Mutating a minibinder against RecX

The target was the regulatory protein RecX from Spiribacter.

Target sequence: MNLPKPTPEYEEVRERCLGLLARREHSRRELLRKLKQRGFDDAEIAHQVLDDLEEQGLLSEARFVESFVRTRIESGHGPLKIRAALQERGIGSAVASQALDDDRSIWRERCRQTWYKRFGTAPEDRNEIARHTRFLASRGFESEDIRAVLQEVTKASRHD

Starting binder sequence: MSKEMIKLKIEILEELLERVYENKSIYELIKEALKKRGLFEDASIVFDPFGIVILFDGDWINLGTDDVDDKEILAKTIKEKIEKYKEELSS

The predicted pose of the binder on its target:
């Protein structure tokens, strides 16, 4: 099959995308945004390049999502924040939900570990409970997991 | 997200945009903006391979840029985020 010879603009956009992908995985939306910020405004050329890179396996939504989720979990982020950030980067809600579909007990344990790293000592009154709750919420943990963790650490403190 | 939180995020971002070309790092600018509003003590400013995340007051701002030293890209990114929040406020 004979393909049209790429234009100079195509090659320039492709080289730029390859440079970005060499540094880390990207979503399609991220690459389009970065190209626009750098003066590459031709959407047809950009989409053609990205389609080719996907076909060649150099651009992968799956690898981006796996890398992003792993990094944010390691940084102590909860599923609500990770989901919002994936959606901002153009990842569909079904894909984001599947990527964050760890067992509830695993997300609760991650919440507990994030709590322990920041505080480590049970909240002593309503003001401290509110403060601990707000922190874990800013990390994107779900309200049910936050409540369970704080109830658990408060009970453990009283039995000691 | 409440309209009050959206307005707060816009206010913070507009201050960052006004100051982005100063001889200070984006970290220092974010820190100062949060301190001015009494939000810094329990906040976090996270730099990771996927960008800058500002965590405060039970919520967050994802800037989404990993070009932390390029003031031109920072300005464009901050402008884009302000525009997105303003659209959200209007809906």
């Amino acid at each position: 099959m004979n393909l049209p010879k790429p234009t100079p603009e195509y090659e320039e956009v492709r080289e730029r995308c390859l440079g970005l992908l060499a540094r880390r995985e990207h979503s399609r939306r991220e690459l389009l945004r970065k190209l626009k910020q750098r003066g590459f405004d031709d959407a047809e050329i950009a989409h053609q390049v990205l389609d080719d890179l996907e076909e060649q396996g150099l651009l992968s939504e799956a690898r981006f999502v796996e890398s992003f989720v792993r990094t944010r979990i390691e940084s102590g982020h909860g599923p609500l924040k990770i989901r919002a950030a994936l959606q901002e980067r153009g990842i569909g809600s079904a894909v984001a939900s599947q990527a964050l579909d760890d067992d509830r007990s695993i997300w609760r344990e991650r919440c507990r570990q994030t709590w322990y790293k920041r505080f480590g000592t049970a909240p002593e009154d309503r003001n401290e409970i509110a403060r601990h709750t707000r922190f874990l919420a800013s990390r994107g943990f779900e309200s049910e997991d936050i409540r369970a963790v704080l109830q658990e650490v408060t009970k453990a403190s009283r039995h000691d | 997200m409440s309209k009050e939180m959206i307005k707060l995020k816009i206010e913070i971002l507009e201050e960052l945009l006004e100051r982005v070309y100063e001889n200070k790092s984006i970290y220092e600018l974010i820190k100062e903006a949060l301190k001015k509003r009494g939000l810094f003590e329990d906040a976090s400013i996270v730099f990771d391979p996927f960008g800058i995340v500002i965590l405060f007051d039970g919520d967050w701002i994802n800037l989404g840029t990993d070009d932390v030293d390029d003031k031109e890209i920072l300005a464009k990114t901050i402008k884009e985020k302000i525009e997105k929040y303003k659209e959200e406020l209007s809906s």

All structures and binding changes here came from computational prediction, and none was measured.

Under G64D+D66E, predicted binding to the target was better. In a binder loop, D64 kept glycine's backbone hydrogen bond to target R33 and added a salt bridge to R89, despite lying near the target's acidic E88. E66 preserved the salt bridges to target R24 and K34. The added charge may have helped, though neither mutation was tested alone. This mutant became the parent sequence.

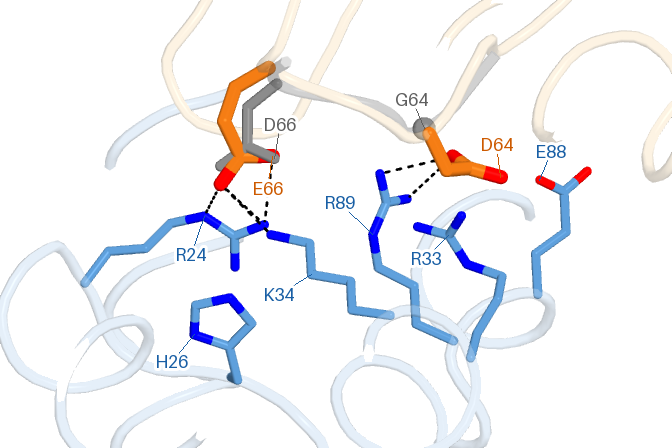
G64D and D66E with target R24, R33, K34, E88 and R89, showing old side chains in gray, new ones in orange and target residues in blue. The close-ups each come from a single predicted structure, whose polar contacts are dashed; the description keeps to bonds found in a majority of the models.

The mutant G58Y+D64Y+K84H weakened predicted affinity. Y64 lay against target R33, E88 and R89 and hydrogen-bonded to E88, but gave up the R89 salt bridge. H84, in the binder's third helix, lost its salt bridge to target E88, while loop residue Y58 only grazed the target. Losing these charge pairs was a plausible cause.

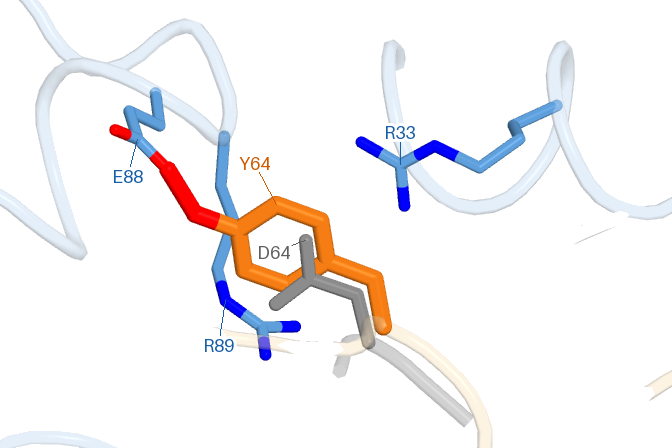
D64Y beside target R33, E88 and R89.

For predicted binding, D48Y+W60S was severely detrimental. In the parent sequence, D48 on the first strand paired with target R72, and W60 on the third rested against target K81 and S138. The mutant could not be placed reliably on the target, so its contacts were unknown.

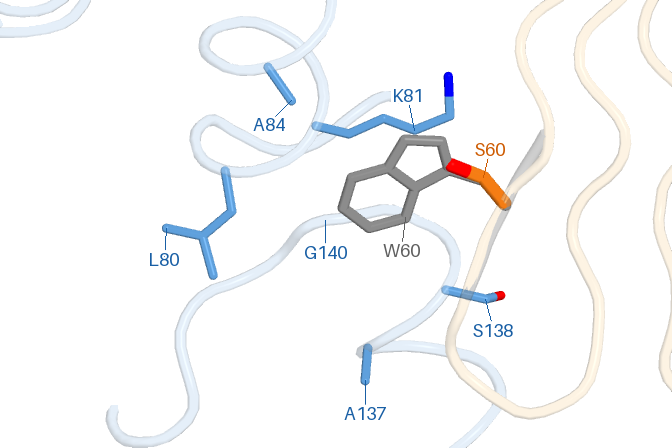
W60S laid onto the parent's pose, near target L80, K81 and S138.

Under L55F, modelled binding was essentially unaffected. On the second strand, the ring kept leucine's contacts with target K81, S138 and R139 and also reached H77, while binder S44 gained a hydrogen bond to R139. These additions brought no clear benefit, and the parent sequence stayed.

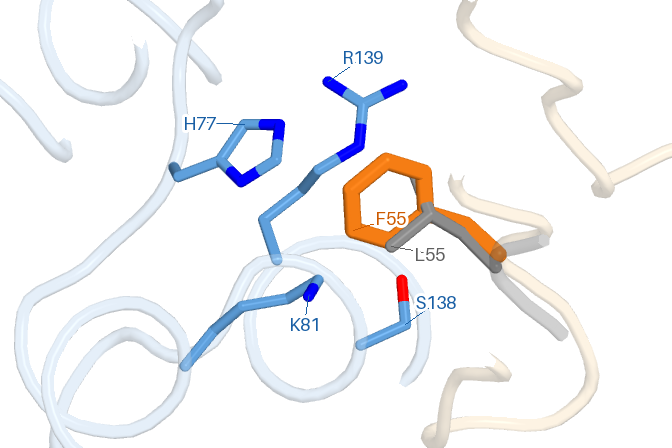
L55F among target H77, K81, S138 and R139.

S44R+D48N greatly weakened predicted affinity, and no trustworthy bound structure emerged. Both mutations lay on the first strand. One put a positive charge where serine had brushed target F135 and R139, and the other removed the charge that paired with target R72. Either could have been unfavorable on so basic a surface.

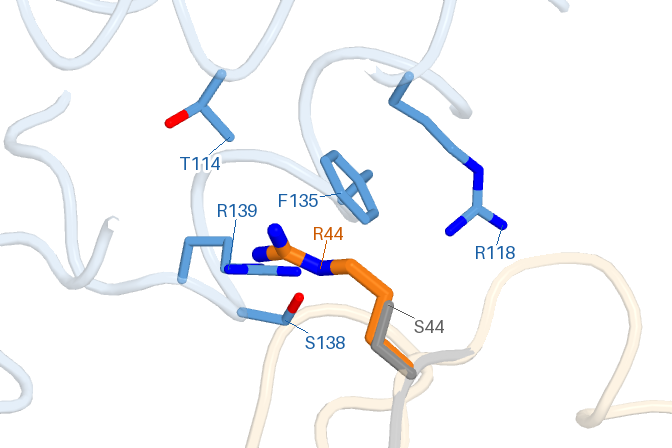
S44R laid onto the parent's pose, near target R118, F135 and R139.

For predicted binding, L55F+W60Y+N62D was beneficial. F55 contacted target H77, S138 and R139, and Y60 stayed against target K81 but left S138. On the third strand, D62 exchanged a hydrogen bond to target K81 for salt bridges to R72 and R89, while binder D64 shifted its salt bridge from R89 to R33. L55F alone had been neutral, suggesting that the gain involved the other mutations. All three entered the parent sequence.

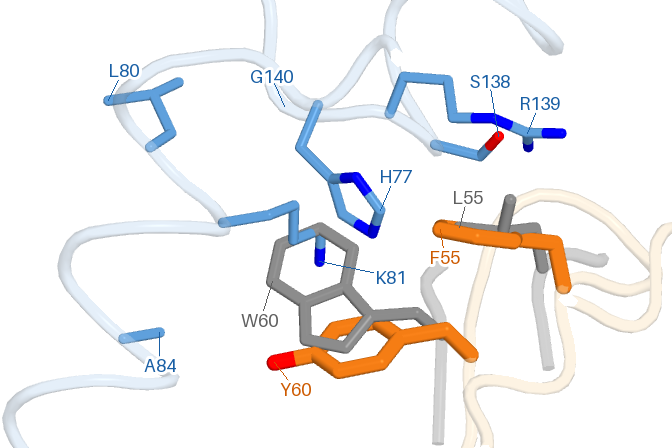
L55F and W60Y near target H77, K81, S138 and R139.

Under D48N alone, predicted binding was far worse. Asparagine still touched target T71 but lost the salt bridge to R72, and nearby binder residues P49 and F50 also lost contacts. Because the two side chains are so similar in size, the charge appeared crucial. Its loss could also have explained both earlier mutants that replaced D48.

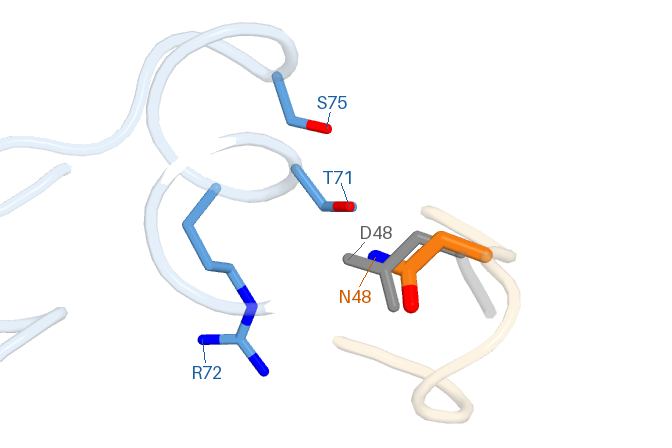
D48N beside target T71, R72 and S75.

D42N left expected affinity about as it was and was not kept. This loop residue lost its salt bridges to target R118 and R131 but still rested against R131. Its charge seemed dispensable, unlike that of D48.

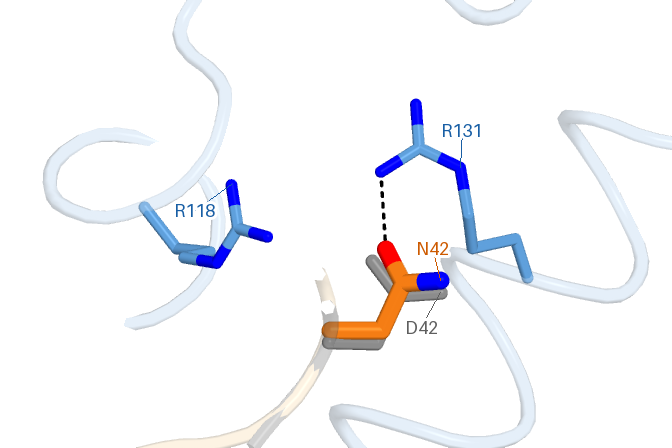
D42N beside target R118 and R131.

For modelled binding, Y60Q was beneficial. Glutamine kept the contact with target K81 and added a hydrogen bond to the backbone of target S138. Binder G58 also formed a backbone-to-backbone hydrogen bond with S138, and binder D59 paired with target K81. The slimmer polar side chain probably let this stretch settle against the target. Q60 was carried forward.

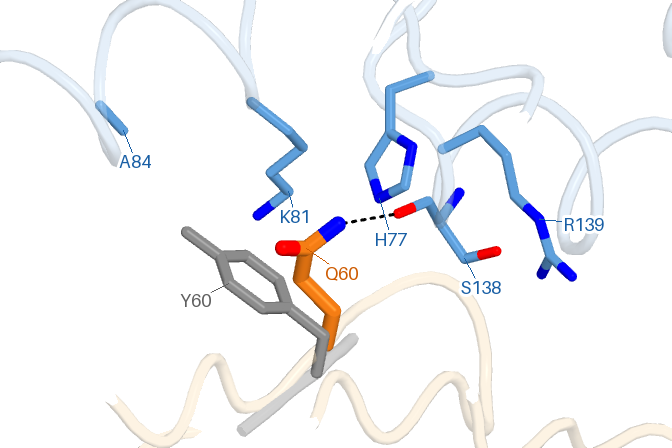
Y60Q near target H77, K81, S138 and R139.

Under F55W, predicted binding was worse. Tryptophan touched the same target residues, H77, S138 and R139, but the hydrogen bonds from binder S44 to R139 and Q60 to S138 disappeared. The larger ring may have displaced its neighbors.

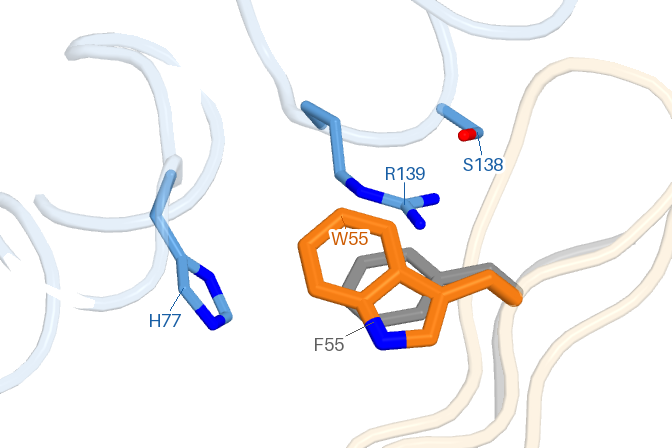
F55W against target H77, S138 and R139.

D67E made little difference to predicted affinity. Either acid in this binder loop formed a salt bridge to target R38, so the extra length was apparently tolerated. The parent sequence kept D67.

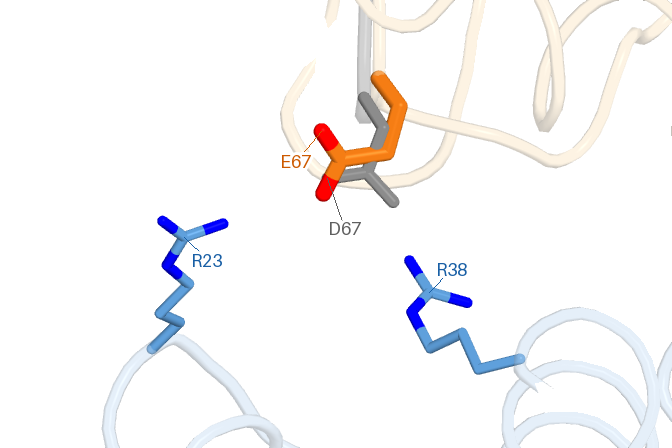
D67E near target R23 and R38.

For expected binding, F50M was detrimental. From its loop, phenylalanine had lain against target R24, F64, S67, F68 and T71, with a backbone hydrogen bond to R89. Methionine lost F64, S67 and that bond. A flexible chain likely covered this partly aromatic patch less well than a flat ring.

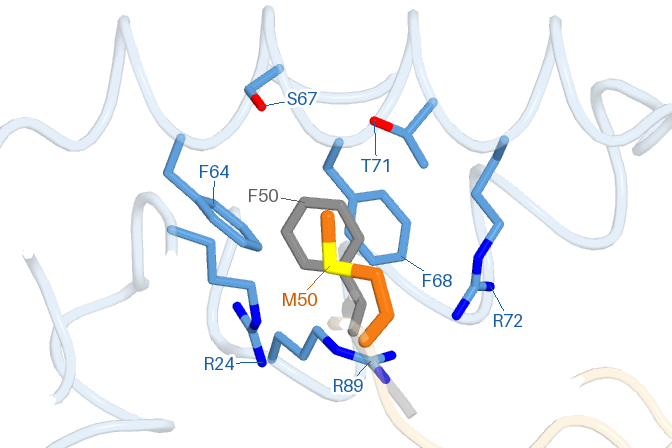
F50M among target R24, F64, S67, F68, T71 and R89.

Under Q60E, predicted binding was worse. Glutamate still touched target K81, but both its own hydrogen bond to the target's S138 backbone and that of binder G58 were gone. Glutamine's amide can donate a hydrogen to a backbone carbonyl and a carboxylate cannot, which probably outweighed any attraction to the lysine.

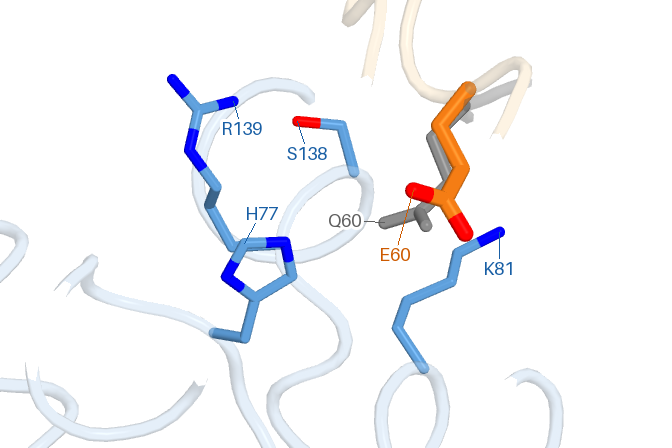
Q60E near target K81, S138 and R139.

G58R+E66I+K81H weakened modelled affinity. R58 kept the backbone bond to target S138 but brought a positive charge close to R134. I66 touched target R24 and K34 without the former salt bridges, and binder H81, in the third helix, lost the pairing with target E88. Each mutation looked electrostatically unfavorable, so none could be singled out.

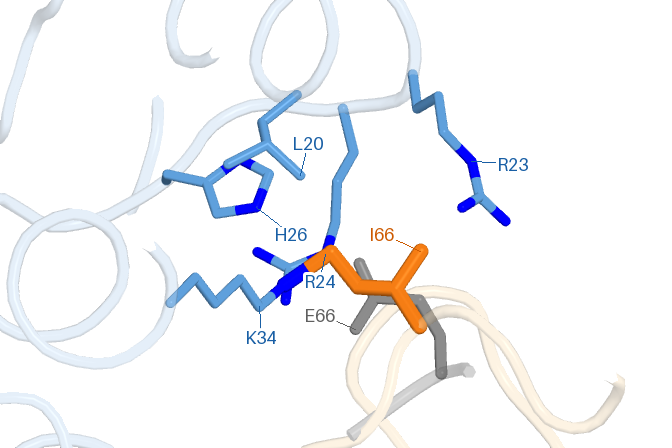
E66I near target R23, R24 and K34.

For predicted binding, F50M+K81A was detrimental. M50 retained only target R24 and F68, and binder A81 had no lasting contact in place of the salt bridge to target E88. F50M had been harmful alone, leaving the cost of K81A uncertain.

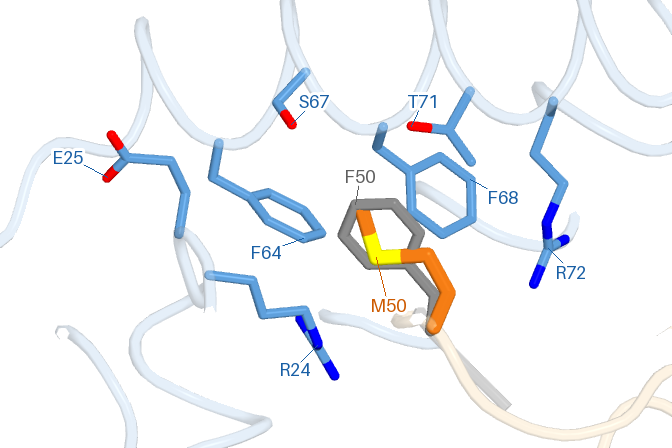
F50M near target R24, F64, S67, F68 and T71.

Under F55Y+D59N+K76R, predicted binding was far worse. Y55 added a hydrogen bond to target H77, but N59 on the third strand lost the salt bridge to target K81. Helical R76 kept a hydrogen bond to the backbone of target Q37 while losing the packing against it. Binder G58 and Q60 both let go of target S138. Disruption there may have contributed, though the mutations were not separated.

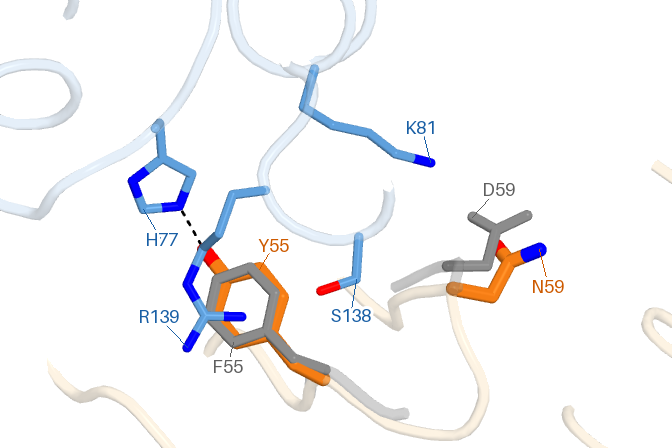
F55Y and D59N near target H77, K81, S138 and R139.

D42P+F50W left computed affinity roughly unchanged and was not adopted. P42 touched target R118 in place of the salt bridge to R131. W50 covered the same target patch as phenylalanine, including F64 and S67, without the backbone bond to R89. This suggested that methionine had suffered more from lost packing than from losing that bond.

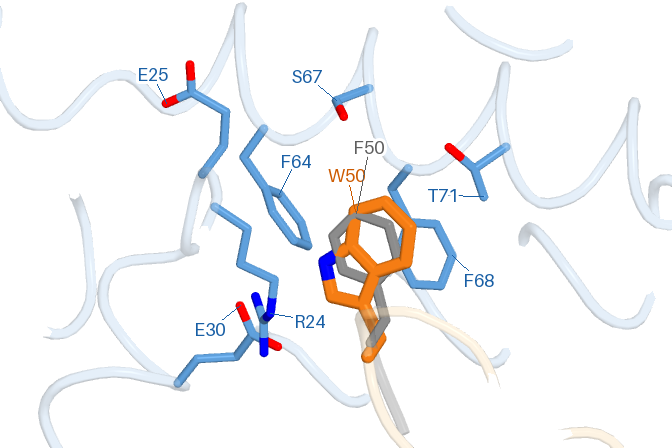
F50W against target R24, F64, S67, F68 and T71.

For predicted binding, D62G was neutral, and the parent sequence stayed. Glycine gave up the salt bridges to target R72 and R89 and made no stable contact. The contacts did not explain why this cost so little, and the result cast doubt on those bridges as the source of the earlier gain.

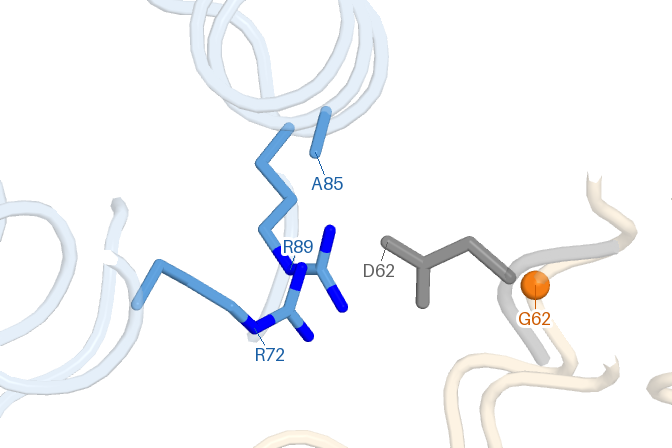
D62G near target R72, A85 and R89.

The best design was the parent sequence established by Y60Q, carrying L55F+W60Q+N62D+G64D+D66E relative to the start. It was predicted to bind far better than the starting binder, with a confidently modelled interface.

Final binder sequence: MSKEMIKLKIEILEELLERVYENKSIYELIKEALKKRGLFEDASIVFDPFGIVIFFDGDQIDLDTEDVDDKEILAKTIKEKIEKYKEELSS

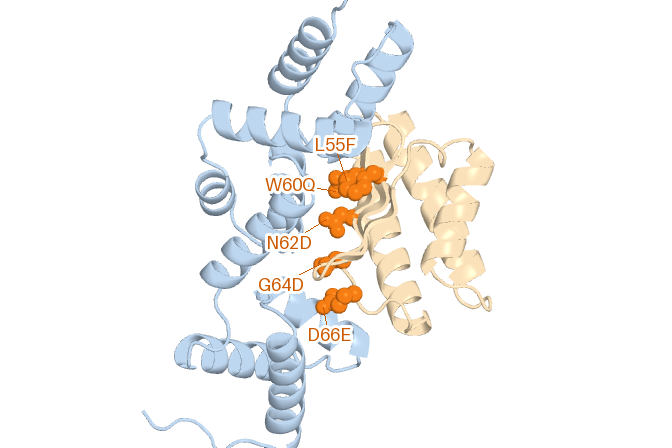
The final complex, with the target in pale blue, the binder in pale orange and the side chains that differ from the start as orange spheres.

Overall, the predictions favored an acidic binder face with a few closely fitted side chains against this arginine-rich target. The clearest needs were aspartate at binder position 48, facing target R72, and an aromatic ring at 50, against target F64, S67 and F68. They also favored glutamine at 60, bonding to the target's S138 backbone, and a moderately sized hydrophobic residue at 55, where phenylalanine and leucine performed alike. Acids at 64 and 66, facing target R24, R33, K34 and R89, had support only from combined mutations, as did the acid at 59 facing target K81 and the binder lysines at 81 and 84 facing target E88.

The predictions tolerated losing the charge at binder position 42 or 62, and accepted either acid at 67, so salt bridges were not equally valuable. They argued against neutralizing D48, methionine at 50, tryptophan at 55 and glutamate at 60, and, less conclusively, against placing arginines beside the target's own.